User: The target is PqqA binding protein from Alphaproteobacteria.

Target sequence: MTDILKINESIVPKFPKHVRFRFNKPRKEWVILAPERLVKMDPIAVEILQLVDGERTVKNIASELSEKFNAPLETILADVIEMLQDLSDKGFIEENG

Starting minibinder: PKFEELPEMVFFEIMQALSTGSLKILENFFKEILKQFPDRKKELYEIIVNALEEIKALFEEFRSEKTKELIKEIYEIAERLFN

Predicted starting complex, target first:
């Protein structure tokens, strides 16, 4: 049975082996690279994805962004969970561990 | 573009072509870099082959049959233009 990962504050997100988060220097944009896909990431996604390191929990990521942008943790946490859930559904994010 | 930047540019142009499923823009890009560096044809070929090998290695377990065919076509384009 294949379970779909549900993102919550306690998980540690990471990029799967077949996925790269890289800067496309010629076009000056951050992208997700996968076998048949090159997907441009907007500035909000970039802020979140730069903190995805396979060591930080979702809550840690949200806390750092809450402090950086001087914004309520609950609001940031909801946004981070929503973004990472979308990417997980597309196969770009998995749980470490 | 500077010659030393071509490996990165070629890599991303190939990835863009695989993502769209169309090789027309990529082939035109290859023709333009050959036009810019006509006396470095062998080096340009090596840059393209190296980028293709890197892409194949990164995604070996996850390549679709469509992607395999596109990669084969890119090798054929490179062979035709640079060899």
């Amino acid at each position: 049975m294949t379970d779909i990962l549900k993102i919550n504050e306690s998980i540690v997100p990471k990029f799967p082996k077949h996925v790269r988060f890289r800067f496309n220097k010629p076009r000056k944009e951050w992208v997700i690279l996968a076998p048949e896909r090159l997907v441009k990431m907007d500035p909000i996604a970039v802020e979140i994805l730069q903190l995805v390191d396979g060591e930080r929990t979702v809550k840690n990521i949200a806390s750092e962004l809450s402090e950086k942008f001087n914004a309520p943790l609950e609001t940031i946490l909801a946004d981070v969970i929503e973004m990472l859930q979308d990417l997980s559904d597309k196969g770009f994010i998995e749980e470490n561990g | 573009p500077k010659f030393e930047e071509l490996p990165e540019m070629v890599f991303f142009e190939i990835m863009q072509a695989l993502s769209t499923g169309s090789l027309k823009i990529l082939e035109n890009f290859f023709k333009e870099i050959l036009k810019q560096f006509p006396d470095r044809k062998k080096e340009l070929y090596e840059i393209i082959v190296n980028a293709l090998e890197e892409i194949k290695a990164l995604f070996e377990e996850f390549r679709s049959e469509k992607t395999k065919e596109l990669i084969k076509e890119i090798y054929e384009i490179a062979e035709r233009l640079f060899n």

All structures and outcomes here are computed predictions, not laboratory measurements.

What happens when the binder takes F11E and T67H?

Advisor: Computed binding goes down. In the starting design, F11 on helix 1 rests against target R22 and L33, while T67 on helix 4 hydrogen-bonds to target E36. The edited binder cannot be placed reliably, so its contacts are unknown. Glutamate may be a poor neighbor for the nonpolar L33, but either edit could be responsible. The starting design remains the parent for further edits.

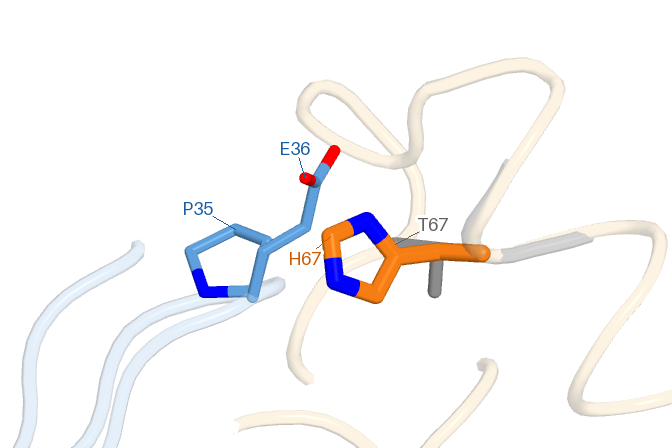
T67H near target P35 and E36, overlaid on the parent's pose, with the old side chain gray, the new one orange and target residues blue. Only one of the repeated predictions is pictured each time, with dashes for its possible hydrogen bonds; the text follows the consensus of the predictions, so the two can differ.

User: What about E8D, F59L and F62W?

Advisor: This design is predicted to bind worse. The parent's E8 forms a salt bridge with target K25. On helix 3, F59 lies against target H18, L33, A34 and P35, and F62 against H18 and P35. No dependable arrangement emerges after the edits. Shortening the acid or reshaping either aromatic side chain could disturb the fit, and the parent stays.

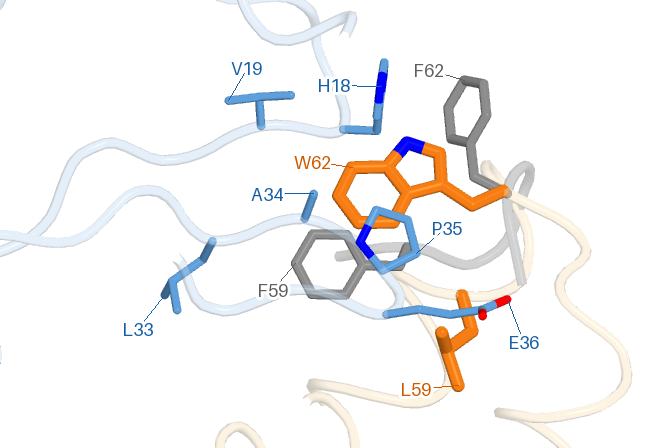
F59L and F62W overlaid on the parent's pose, near target H18, L33, A34 and P35.

User: And E8D paired with S19L?

Advisor: The pair is computed to be unfavorable and is dropped. Binder S19, on helix 1, sits against target R37 and L38 and hydrogen-bonds to the L38 backbone. Leucine adds bulk and has no hydroxyl, while D8 has less reach toward target K25. Both explanations are inferences, since the new placement is uncertain.

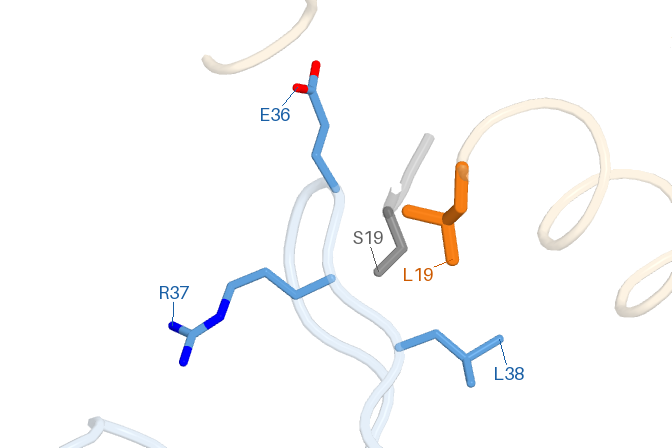
S19L beside target E36, R37 and L38.

User: How does F59D fare alone?

Advisor: The modelled interface deteriorates. A small, charged side chain replaces the ring covering target H18, L33, A34 and P35, and the binder no longer has a well-defined position. The parent, which is retained, appears to rely on that packing.

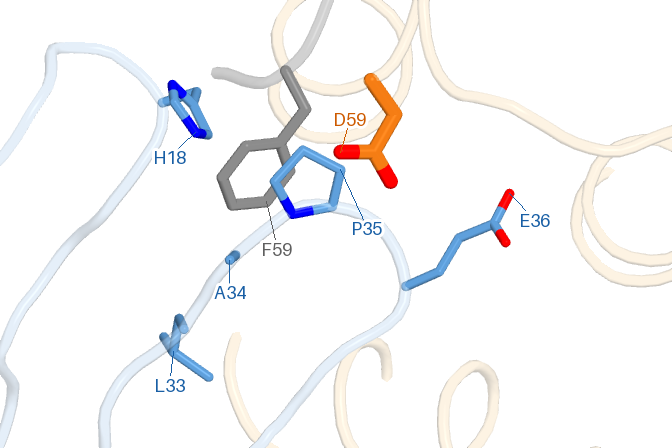
F59D with target H18 and L33 through E36.

User: What does R63F do?

Advisor: Computed binding goes up, making this design the parent. R63, in the loop after binder helix 3, has no lasting target contact, and F63 only grazes target E36. Elsewhere, binder S19 loses its packing against target L38. These contacts do not explain the gain, though an effect on the loop's shape is possible.

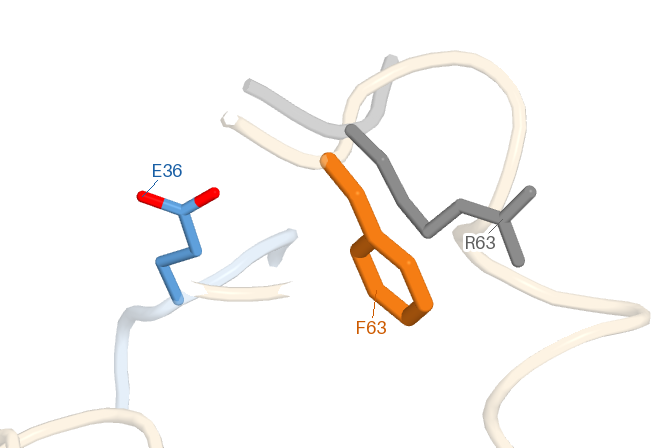
R63F next to target E36.

User: What comes of L58Q, E61H and T67H together?

Advisor: The design is predicted to bind far worse, so the parent stands. Binder L58 lightly brushes target H18 and R20, E61 makes a salt bridge with target K17, and T67 both touches and hydrogen-bonds to target E36. The new contacts cannot be resolved. Removing the charge at 61 or putting a ring in place of the small hydroxyl side chain at 67 could each cost a polar interaction.

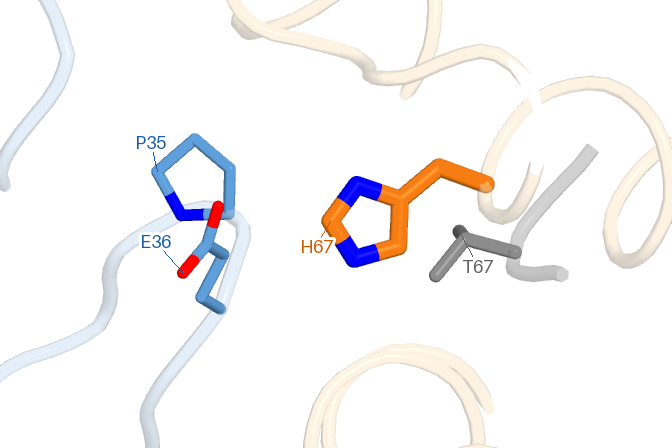
T67H alongside target P35 and E36.

User: How about Q16W with F59M?

Advisor: Computed binding goes down, and neither edit is kept. Binder Q16 just reaches target R27 and L38, where tryptophan would need much more room. Methionine keeps position 59 nonpolar but lacks the flat ring that meets target H18 and P35. Without a trustworthy model of the complex, neither possibility can be singled out.

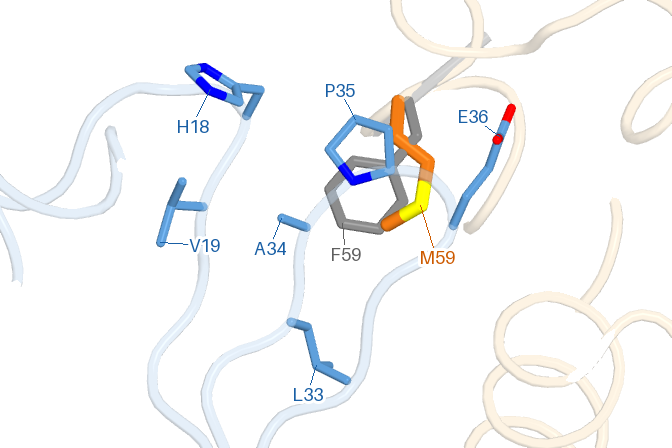
F59M superimposed on the parent's pose, near target H18, L33, A34 and P35.

User: Suppose the edits are L58K and F59Y?

Advisor: The modelled interface deteriorates sharply, leaving the binder's position unclear. Lysine would bring positive charge close to target R20, which the parent's L58 skims. Tyrosine preserves the ring at 59 but adds a hydroxyl that may lack room or a partner around target L33, A34 and P35. The parent is unchanged.

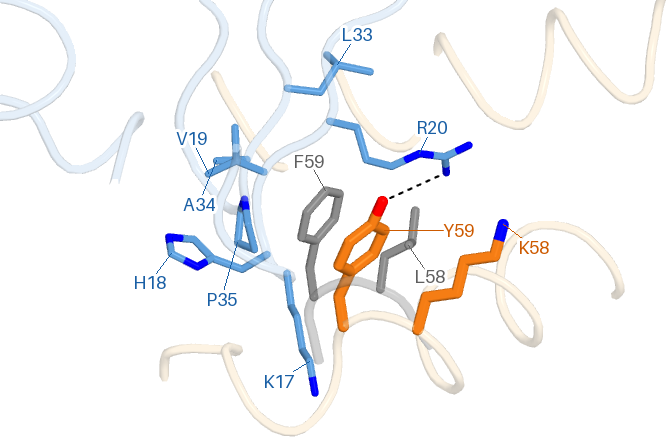
F59Y and L58K with target K17 through R20 and L33 through P35.

User: What about F12Y, E13A and F59Y?

Advisor: That combination is computed to be strongly unfavorable and is set aside. Binder F12 lies across target R22, F23, N24 and L33, all strand residues, while E13 has a glancing contact with target R27. No reliable complex is predicted. Burying hydroxyls at 12 and 59 might be costly, as might removing an acid near the arginine.

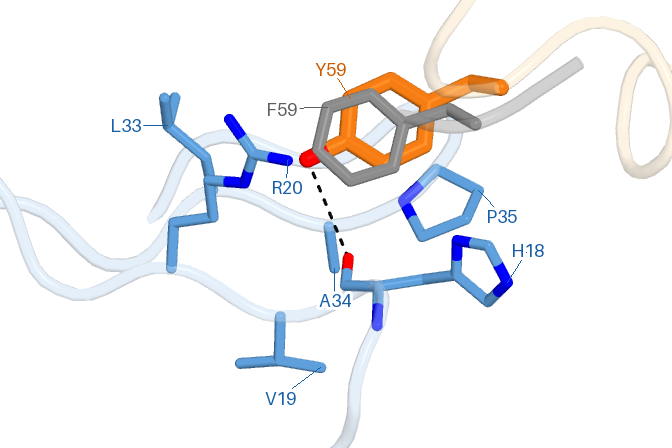
F59Y among target H18, R20, L33, A34 and P35.

User: And F12Y with T67N?

Advisor: It is predicted to bind worse than the parent, which stays. F12Y again adds a polar group to the ring lying on the target's strands. Asparagine at 67 can form hydrogen bonds, but may not reproduce threonine's fit against target E36. The geometry is uncertain, and neither design containing F12Y isolates its effect.

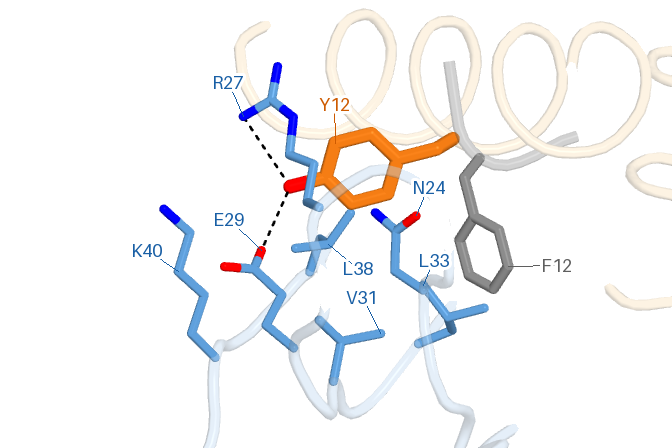
F12Y near target N24, V31, L33 and L38.

User: What does F59D alone do now that the parent carries F63?

Advisor: Computed binding goes down steeply. The ring against target H18, L33, A34 and P35 is removed, and no convincing placement shows aspartate making up for it. R63F evidently does not make this edit tolerable, so the parent keeps F59.

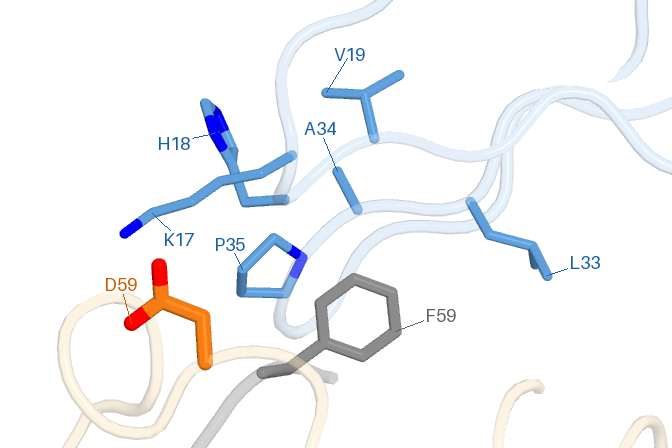
F59D laid over the parent's pose, with target H18, L33, A34 and P35.

User: How do E13D and I48V fare?

Advisor: The modelled interface improves, and both edits carry forward. Where binder E13 only brushes target R27, D13 forms a salt bridge with it, suggesting that the shorter acid positions its charge better. Position 48 on helix 3 has no consistent target contact before or after.

Binder F12 also gains packing against target V31, as do M15 and S19 against target L38. Target R22 loses its packing with binder F11 and its salt bridge with E54. Helix 1 may be settling differently, though the credit cannot be divided between the edits.

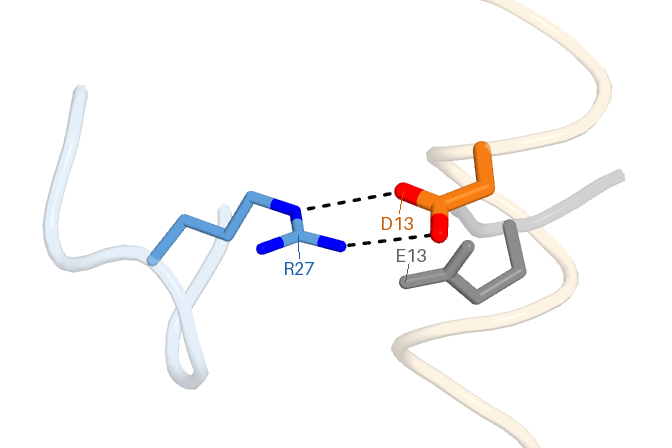
E13D beside target R27.

User: What follows from L52I and E61D?

Advisor: This design is predicted to bind better and becomes the parent. Neither leucine nor isoleucine at 52 engages the target steadily, and shortening E61 removes what is by now a faint contact with target K17. Binder F12 picks up packing against target F23. The edited residues' own contacts do not account for the gain, which may be indirect.

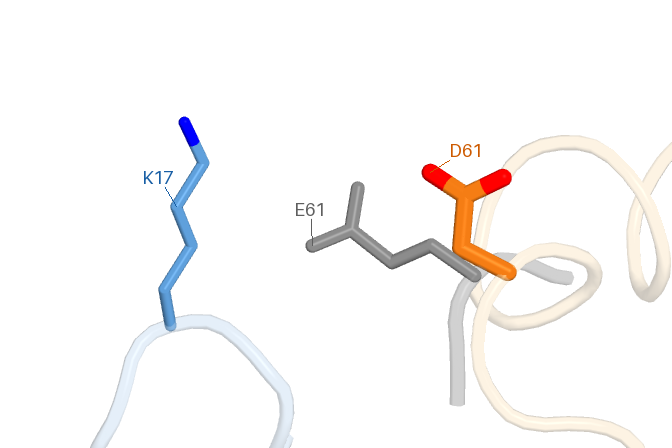
E61D near target K17.

User: What about E46N, F59D and D61Q?

Advisor: Computed binding goes up, and all three enter the parent. F59 rests on target L33, A34 and P35, whereas D59 keeps the P35 contact and forms a salt bridge with target R20. Position 61 goes from no steady contact to a light touch on target H18, and position 46 remains unengaged. Packing is lost between binder E8 and target K25, and between binder F12 and target F23.

F59D alone is computed to be unfavorable in earlier parents, so its context appears to matter. Removing the nearby negative charge at 61 might help D59 pair with R20, but E46N or the inherited edits could also contribute.

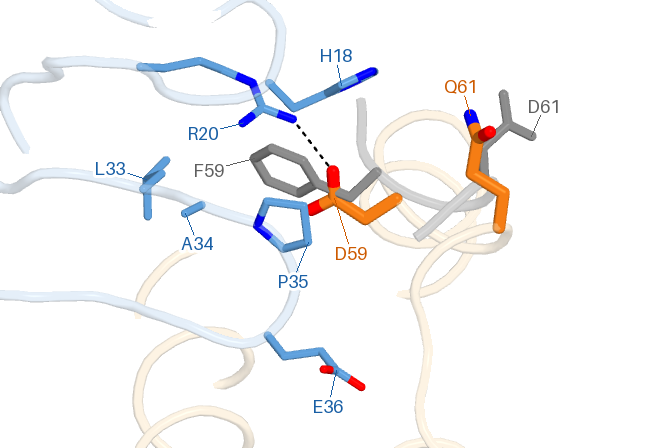
F59D and D61Q with target H18, R20 and L33 through E36.

User: What happens with E8D, L18M and D59N?

Advisor: The modelled interface deteriorates greatly, and the edits are discarded. The parent's E8 hydrogen-bonds to the backbone of target K25 and leans on P26, while L18 scarcely meets target E36. Asparagine at 59 resembles aspartate in size but lacks the charge for a salt bridge with target R20. That is a plausible cause, although the new contacts are unknown and the other edits may share responsibility.

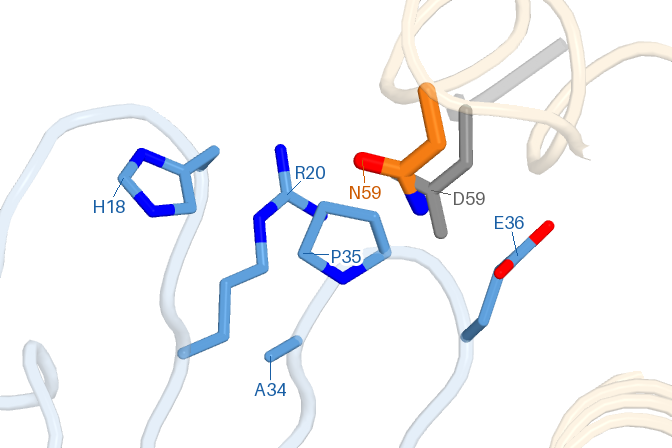
D59N near target H18, R20 and P35.

User: And F62L by itself?

Advisor: It is predicted to bind much worse, so F62 stays. Leucine still sits against target H18 and P35, as phenylalanine does. Meanwhile, binder D59 gains packing with target H18, and binder M9 loses it with target R27. Since position 62 keeps the same partners, the quality of the fit may be what matters: a broad aromatic face can cover histidine and proline rings better than a branched side chain.

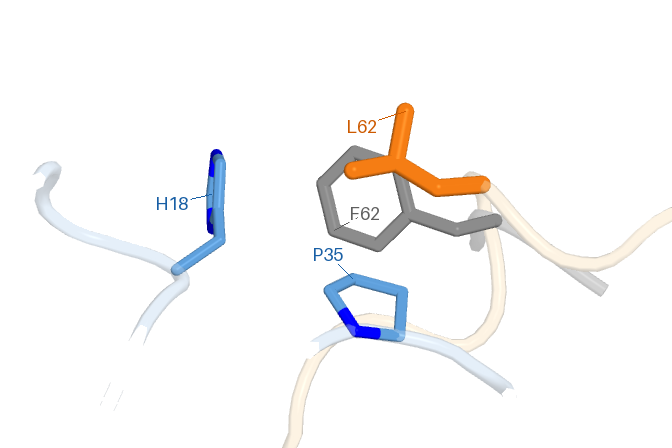
F62L beside target H18 and P35.

User: What do V10A and L34K do?

Advisor: Computed binding is essentially unchanged, and the parent is retained. Neither binder position 10 on helix 1 nor 34 on helix 2 holds a target contact before or after, which fits the neutral outcome. Binder M9 again loses its packing with target R27, suggesting that this loss alone does not explain the F62L result.

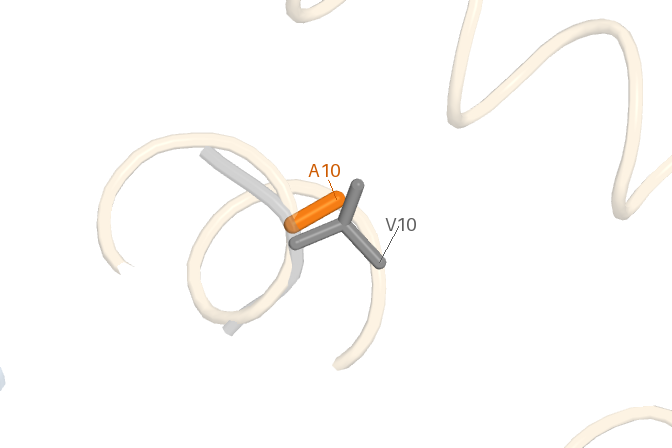
V10A, with no target residue close enough to be drawn.

User: Which design is best overall, and what does this target want from a binder?

Advisor: The best carries E13D, E46N, I48V, L52I, F59D, E61Q and R63F relative to the start. It is predicted to bind far better than the starting design, and its interface is modelled with confidence.

Final sequence: PKFEELPEMVFFDIMQALSTGSLKILENFFKEILKQFPDRKKELYNIVVNAIEEIKALDEQFFSEKTKELIKEIYEIAERLFN

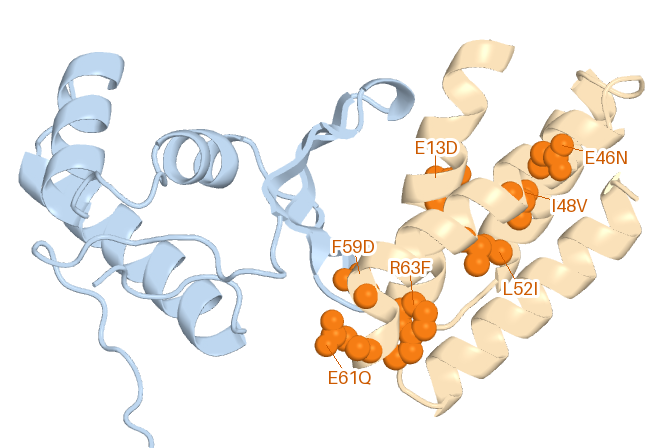
The final complex, with the target pale blue, the binder pale orange and side chains that differ from the start as orange spheres.

The predictions favor a nonpolar face on binder helix 1, with F11, F12 and M15 gathered around target L33, and F12 also covering target R22, N24 and V31. Binder E5, E8 and M9 meet target P26. Polar side chains flank that face: E8 reaches the backbone of target K25, the short acid D13 pairs with target R27, and the small S19 hydrogen-bonds to the backbone of target L38.

Further along the binder, they favor an aromatic F62 against target H18 and P35, and small hydroxyl side chains at 64 and 67 for target E36. Position 59 takes either phenylalanine for packing or, in the final background with a neutral Q61, aspartate for target R20. Phenylalanine is preferred to arginine at 63, despite little direct contact.

The clearest things to avoid are F62L and F59D alone in the early backgrounds. Designs containing E8D, F11E, F12Y, S19L, T67H or T67N, or leucine, methionine, tyrosine or asparagine at 59, are also computed to be unfavorable, but those edits always come with others, so the case against each is less certain.